# A minibinder on the surface of gamma-glutamylcyclotransferase

The target is gamma-glutamylcyclotransferase from a Gammaproteobacteria bacterium.

Target sequence: MSKLLYFAYGSNMSMPRLTSRVPSARAITSAKLVGHNFTFHKISITGSGKCHIACTNNPDDIVWGIVFEILAIEKILLDEKEDLGRGYNVKQVSVSGKNGEIISAFTYYGLVLESSLKPFIWYKEHVLRGAEEHDLPPDYIKVIQAFKSIPDPDKKIHEHELSIYRQQIKRLA

Starting binder sequence: QSESVRELDALLQEAYARTRARMLEVLRAERAERERAGAGRGGRTRDDEVIDAVIALLEDMARHPDDPPSDQ

Here is the predicted structure of the unmutated complex.
């Protein structure tokens, strides 16, 4: 079956989260996307901020993420989760892998942005756990940590979202 | 939200539903063919498991078409 390369820079970097949506997903390499800046400014139906990358064309602006291999038949699963055409759109990007190799992959970028938005704590946690899981640069992880986050008023959603990590309690130490 | 934006949204949802239905048809046919071809070899491959999981996810999405997107 044919395969695609997917550059994930947000909550989909978490393998427990990604494989629940995309069963075949396999991490290929950490990678950087030059000329882009990371934010939590993409709108959502809850009024919380979600991940976005803005093209800045500044070579000092770098987004770190993971290149995953997925089956081409699985892309619709991601497209629907990303609300393709309304929430996010898709583009092809060139990223630099761990060994300097140039990789062409598709990625999602936000369509409607609001710079005042804050992510929910559980959403930012997915991003941080994915970044740590794949050993992204510590200084980059600190940049993500520095974004302010807010509690989700729905405590059941918060607990449900993070429940996939309960079996990993030793990881917090 | 304008009438044009609402119409575009409806068209996108219809396209997703049609694509899901078509993909389910194709994947079910592929799975049936793989079962026929592999009946004597004594086991499922990893590709068989992934196809089954994708079918199950698409069926779940078809049953819950109004669930909100979870996003990036």
């Amino acid at each position: 079956m044919s395969k695609l390369l997917y550059f994930a820079y947000g909550s989909n970097m978490s393998m427990p989260r990604l494989t629940s949506r995309v069963p075949s997903a396999r991490a290929i390499t950490s990678a950087k996307l030059v000329g882009h800046n990371f934010t939590f400014h993409k709108i959502s139906i809850t009024g919380s901020g979600k991940c976005h990358i803005a093209c800045t064309n500044n070579p000092d602006d770098i987004v770190w993420g993971i290149v995953f291999e997925i089956l081409a038949i699985e892309k619709i699963l991601l497209d629907e989760k990303e609300d393709l055409g309304r929430g996010y759109n898709v583009k092809q990007v060139s990223v630099s892998g761990k060994n300097g190799e140039i990789i062409s992959a598709f990625t999602y970028y936000g369509l409607v942005l609001e710079s005042s938005l804050k992510p929910f704590i559980w959403y930012k946690e997915h991003v941080l756990r994915g970044a740590e899981e794949h050993d992204l640069p510590p200084d980059y992880i600190k940049v993500i940590q520095a974004f302010k986050s807010i509690p989700d008023p729905d405590k059941k959603i918060h607990e449900h979202e993070l429940s996939i990590y309960r079996q990993q309690i030793k990881r917090l130490a | 939200q304008s009438e044009s934006v609402r119409e575009l949204d409806a068209l996108l949802q219809e396209a997703y539903a049609r694509t899901r239905a078509r993909m389910l048809e194709v994947l079910r046919a592929e799975r049936a063919e793989r079962e026929r071809a592999g009946a004597g070899r004594g086991g499922r491959t990893r590709d068989d498991e992934v196809i089954d999981a994708v079918i199950a996810l698409l069926e779940d999405m078809a049953r819950h078409p109004d669930d909100p997107p979870s996003d990036q």

Structures and outcomes alike are computed, not measured: a model generated each interface, and scoring it gave the predicted effect on binding.

## Helix 2 beside M1

The first mutant carries one substitution, D47E, and its parent is the starting design. Binder D47 sits on helix 2, close to target M1 but with little real contact. D47E likely leaves complex formation unaffected, so the parent stays. E47 now rests against M1, as one might expect of an acid with a longer side chain. Some contacts at the binder's C-terminal end disappear, including one between P68 and target I45.

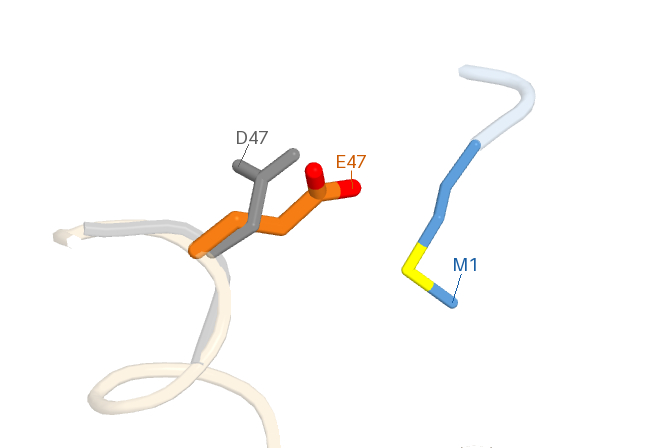
Close-up of D47E beside target M1, with the old side chain in gray, the new one in orange and the target in blue. In every panel, a dashed line is a polar contact in that particular model; the discussion ignores those that don't recur across predictions.

## Helix 1 along E80, L84 and R86

The next mutant combines L12Y, Q13R and Y16F, all on helix 1. In the parent, L12 packs against target R86, Q13 only grazes D83 and R86, and Y16 lies on E80 while its side chain hydrogen-bonds to the backbone of L84. Next to the parent, the triple mutant is predicted to bind the target better, and it becomes the new parent.

Y12 now makes the hydrogen bond to the L84 backbone and packs on L84 and R86. F16, which has no hydroxyl, packs on D79 and E80. R13 finds no lasting partner. In the tail, binder D71 gains salt bridges with target R17 and R21. Probably Y12 makes up for the hydroxyl lost at position 16, but the three substitutions came together and can't be ranked.

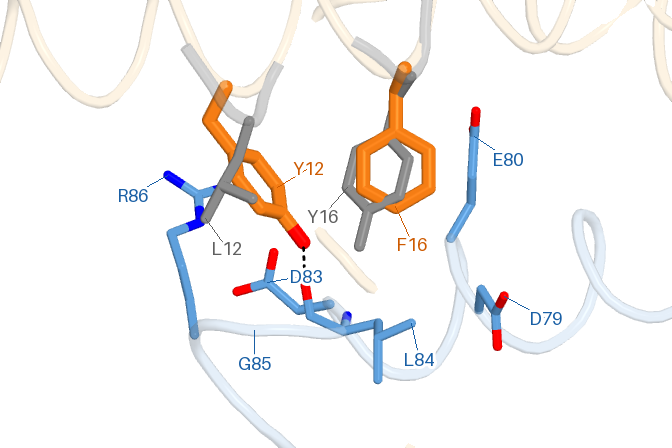
Close-up of L12Y and Y16F near target D79, E80, L84 and R86.

## Both helices, from R86 to P23

The next mutant pairs R20E on helix 1 with L57I on helix 2. R20 forms a salt bridge with target E80, and L57 packs on P23 and L77. With these two substitutions, the binder may well bind the target less avidly, by the prediction, and the parent is kept. E20 now faces E80 with the same negative charge, and I57 keeps P23 but loses L77. Repulsion at E80 is a plausible cause, though the loss can't be split between the two changes.

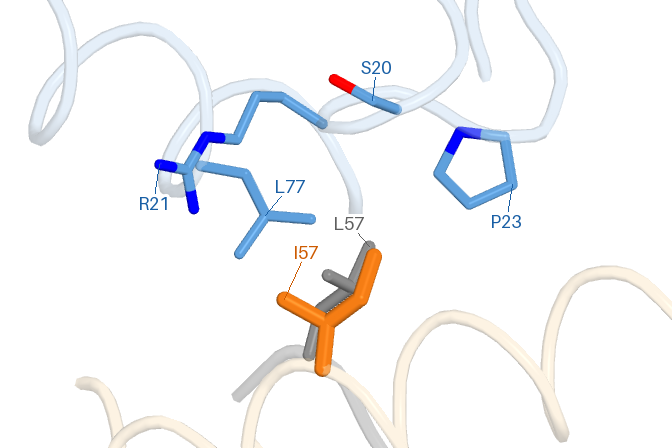
Close-up of L57I near target P23 and L77.

D9F, L27I and L57V come next, again as a set. In the parent, D9 forms a salt bridge with target R86, L27 packs on I73, and L57 touches P23 and L77. Together they likely disfavor complex formation, and the parent stands. I27 and V57 keep the contacts of the leucines they replace. F9 still lies on R86 but can't pair with its charge, which may be part of the loss. Y12 also lets go of R86, and D71 loses its salt bridge with R17.

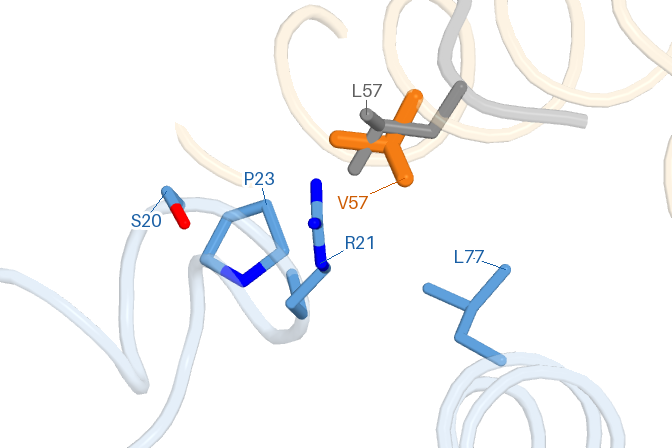
Close-up of L57V near target P23 and L77.

## The C-terminal tail

Another triple mutant carries G43P, P68R and D71G, all in loops. G43 has no steady contact with the target, P68 packs on I45, and D71 holds salt bridges with R17 and R21. Next to the parent, this mutant is predicted to bind the target about equally well, and it isn't carried forward. P43 is as idle as G43 was, and R68 still packs on I45. G71, without a side chain to carry charge, gives up both salt bridges. Elsewhere, Y12 picks up a hydrogen bond to the backbone of D83, and Q72 gains one to Y6, which may offset that loss.

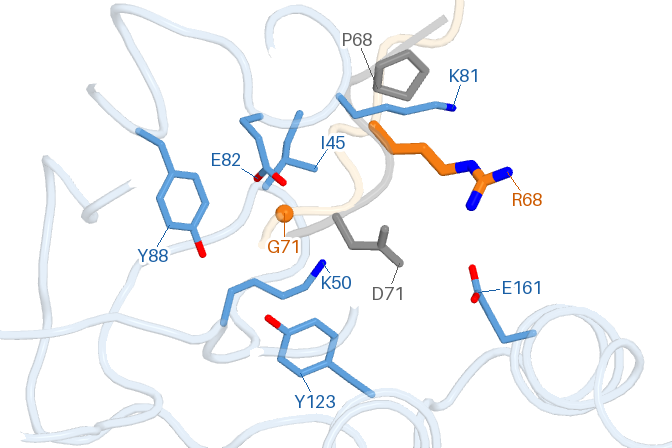
Close-up of P68R and D71G near target I45, K50, K81 and Y88.

The following mutant combines F16M, R46L and D71E. F16 packs on target D79 and E80, R46 merely skims S24, and D71 pairs with R17 and R21. With all three, the binder may well bind the target just as before, on this prediction, and the parent remains. M16 keeps E80 but not D79, and L46 has no steady contact. E71 ends up near target E161, a like charge, instead of pairing with the arginines. The contacts hint at a cost that the prediction doesn't show.

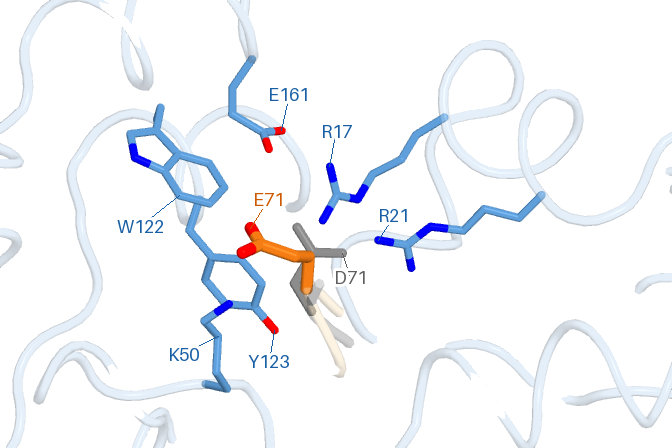
Close-up of D71E near target R17, R21, K50 and E161.

P68M and Q72I are tried as a pair. P68 packs on target I45, while Q72, the last residue, hovers near E82, Y88 and Y123. The pair likely leaves complex formation unaffected, and the parent is retained. M68 stays on I45. I72 packs on Y9, E82, Y88 and Y108, and its backbone hydrogen-bonds to S11, E82 and Y123. Why so many added contacts bring no predicted gain isn't clear from the interface.

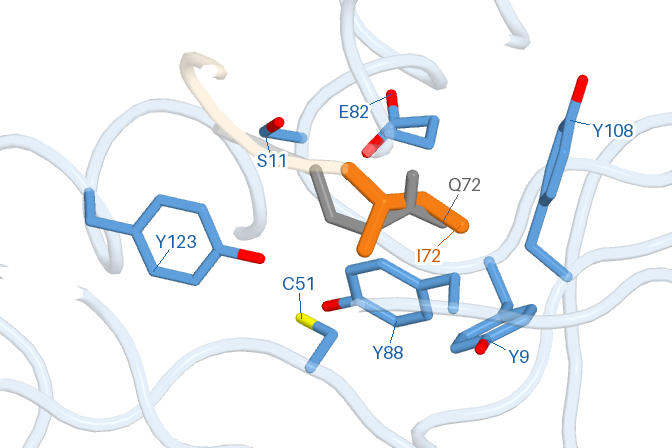
Close-up of Q72I near target Y9, S11, E82, Y88 and Y123.

## Polar contacts at L84 and E80

The next mutant carries Y12Q on helix 1 and M61S on helix 2. Y12 hydrogen-bonds to the backbone of target L84 and packs on L84 and R86, and M61 lies against E80. Next to the parent, the double mutant is predicted to bind the target about equally well, so nothing changes hands. Q12 keeps the hydrogen bond to L84 but not the packing, and S61 hydrogen-bonds to E80. Polar side chains at both sites probably compensate for the lost bulk.

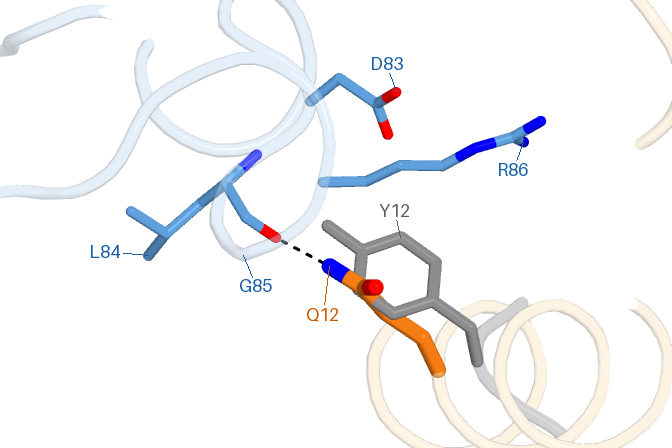
Close-up of Y12Q near target D83, L84 and R86.

## The helix packing around P23, E74 and I73

A53V and V54H change two neighbors on helix 2. A53 packs on target P23, and V54 packs on P23, E74 and L77. With both in place, the binder may well bind the target less avidly, the prediction says, and the parent stays. The model no longer settles on one way of docking this mutant, so its new contacts can't be read. A larger side chain at 53 and a more polar one at 54 could each disturb the packing on P23, and the pair doesn't tell them apart.

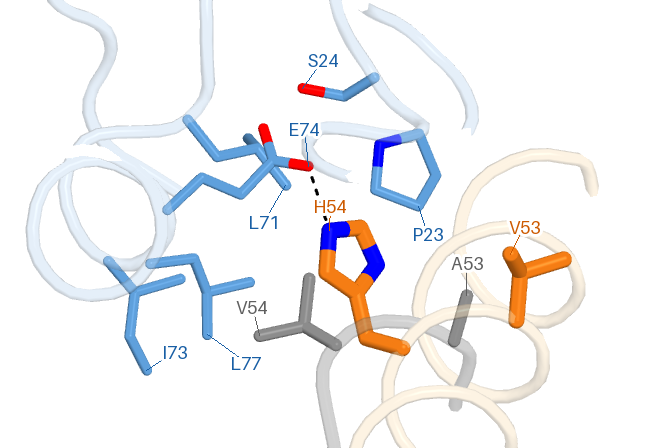
Close-up of A53V and V54H near target P23, E74 and L77.

Another mutant joins L27K on helix 1, A53G on helix 2 and S70G in the tail. L27 packs on target I73, A53 on P23, and S70 hydrogen-bonds to R21. The trio likely disfavors complex formation, and by a large margin, so the parent is kept. Here too the docking is uncertain, leaving no contacts to interpret. A lysine's charge is a poor match for hydrophobic I73, which makes L27K a suspect, but all three changes remove something.

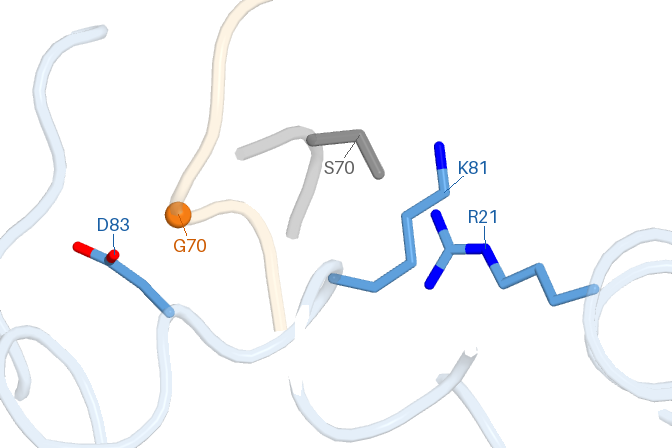
Close-up of S70G near target R21, K81 and D83, with the mutant laid onto the parent's pose.

T19Y is a single substitution on helix 1, where T19 packs on target I76. Next to the parent, the T19Y mutant is predicted to bind the target about equally well, and it isn't adopted. Y19 still packs on I76, and F16 and L58 now join it there. Against that, V54 loses P23 and D71 loses its salt bridge with R21. These gains and losses may simply cancel.

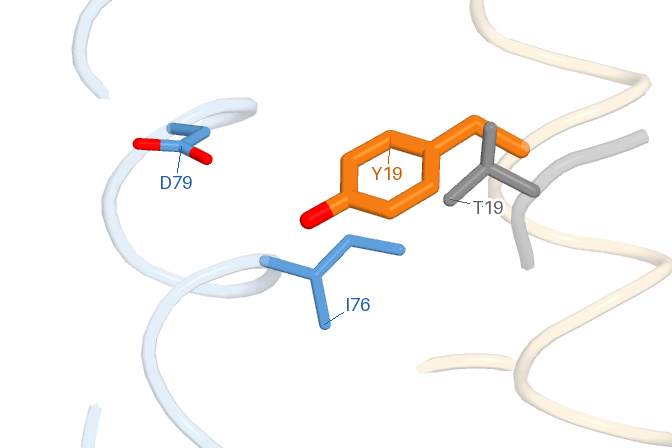
Close-up of T19Y near target I76 and D79.

V54I, also alone, adds a little hydrophobic bulk on helix 2, where V54 packs on target P23, E74 and L77. With V54I, the binder may well bind the target more avidly, according to the prediction, and this mutant becomes the parent. I54 holds P23 and E74 but not L77, and L57 loses L77 as well, while F16 gains I76. The contact changes don't account for the improvement, though the substitution itself is isolated.

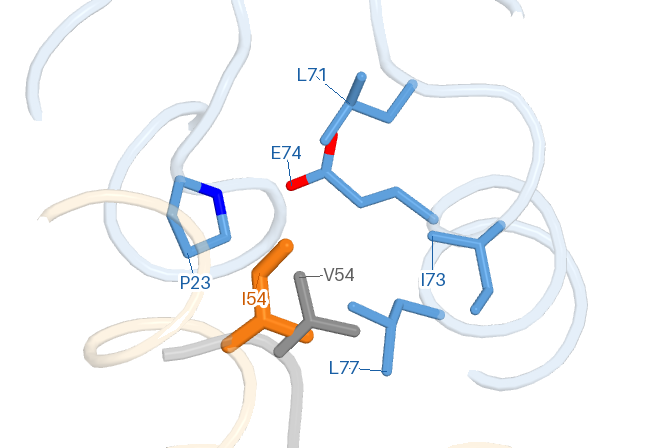
Close-up of V54I near target P23, E74 and L77.

R20A and L27K return to helix 1. R20 forms the salt bridge with target E80, and L27 packs on I73. Together they likely disfavor complex formation, again by a large margin, and the parent stays. The model can't place this mutant with confidence either. Alanine can't pair with E80 and lysine suits I73 poorly, so either change, or both, could be responsible.

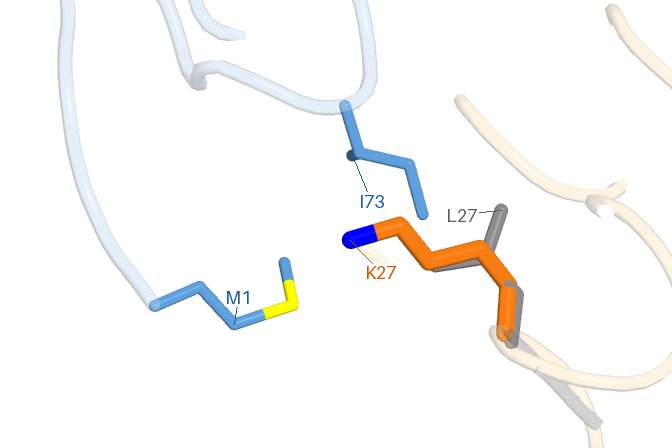
Close-up of L27K near target M1 and I73, with the mutant laid onto the parent's pose.

## S24 and the tail near K50

The next mutant pairs V50S on helix 2 with D71G in the tail. V50 packs on target S24, and D71, in this parent, only brushes R17, K50 and K81. Next to the parent, the double mutant is predicted to bind the target far better, and it takes over as parent. S50 still packs on S24, and G71 makes only light contact. Elsewhere, D47 forms a salt bridge with target K3 and R20 reaches L77, although R46 now sits near R26, a like charge. The new salt bridge may contribute, but the pair leaves the credit undivided.

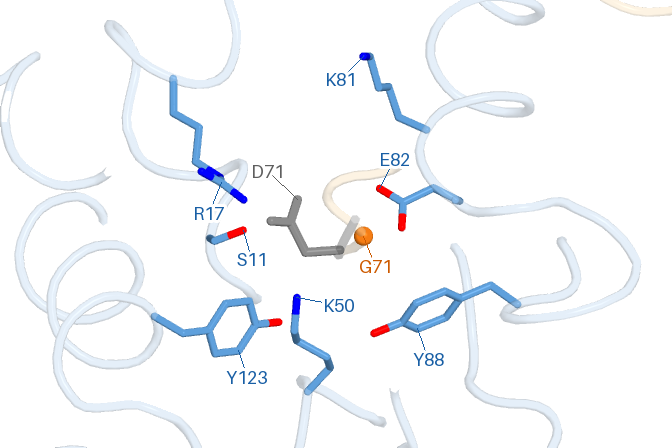
Close-up of D71G near target S11, R17, K50, K81 and Y88.

M23L, D47E and S70D are made together. M23 packs on target I73, I76 and L77, D47 pairs with K3, and the backbone of S70 hydrogen-bonds to K50. With all three, the binder may well bind the target just as before, as predicted, and the parent is retained. L23 keeps only I73. E47 trades K3 for M1, packing on it and hydrogen-bonding to its backbone. D70 keeps the backbone bond and adds a salt bridge with R21, but lies near E161. That new charge pair may balance what is lost.

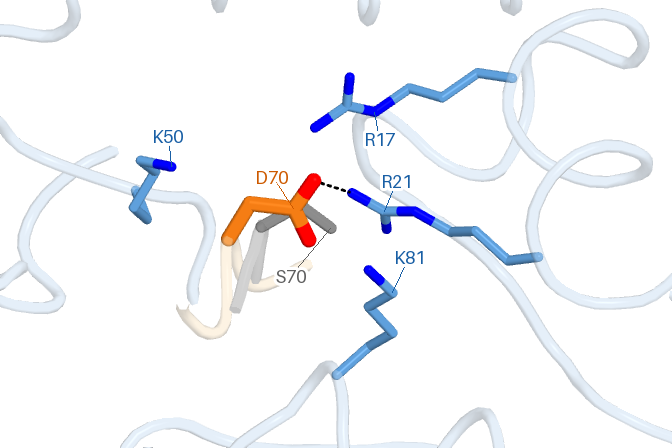
Close-up of S70D near target R17, R21, K50 and K81.

## The overall best design

The best design is the V50S and D71G mutant, which also carries L12Y, Q13R, Y16F and V54I. It is predicted to bind far better than the starting design.

Final binder sequence: QSESVRELDALYREAFARTRARMLEVLRAERAERERAGAGRGGRTRDDESIDAIIALLEDMARHPDDPPSGQ

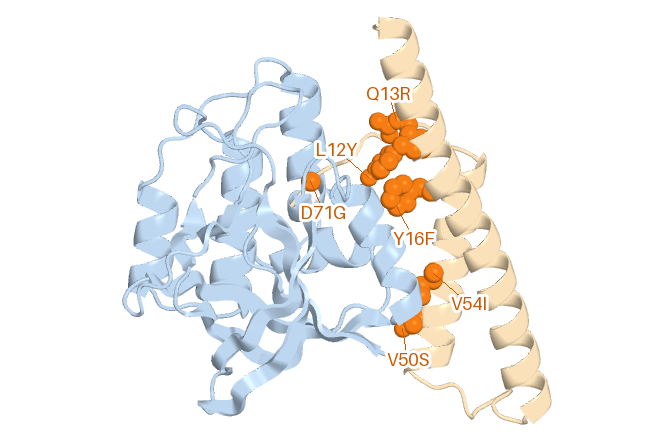
The whole final complex, target in pale blue and binder in pale orange, with the side chains that differ from the start as orange spheres.

## What this target wants from a binder

The predictions favor a hydrophobic face on helix 1, with F16, T19, M23 and L27 against target I73 and I76. Position 19 accepts tyrosine. Lysine at 27 is best avoided, since both mutants carrying it fall far behind, though never on its own.

Around that face, charge should be complementary: R20 toward E80 and D9 toward R86. Mutants that lose either pairing do worse, always with other changes present. Position 12 suits a side chain that can hydrogen-bond to the L84 backbone, and tyrosine and glutamine both do.

On helix 2, isoleucine at 54 is the clearest lesson, because it was tested alone. Alanine at 53 looks worth keeping beside P23, as mutants with valine or glycine there do worse, again in company. Serine at 50 belongs to the largest gain, shared with D71G. An earlier set containing D71G brought no gain, which points toward V50S or the combination without settling it. An acid at 47 works as either aspartate or glutamate.

The tail is more forgiving. Positions 68 and 72 tolerate the changes tried, and the charge at 71 seems dispensable.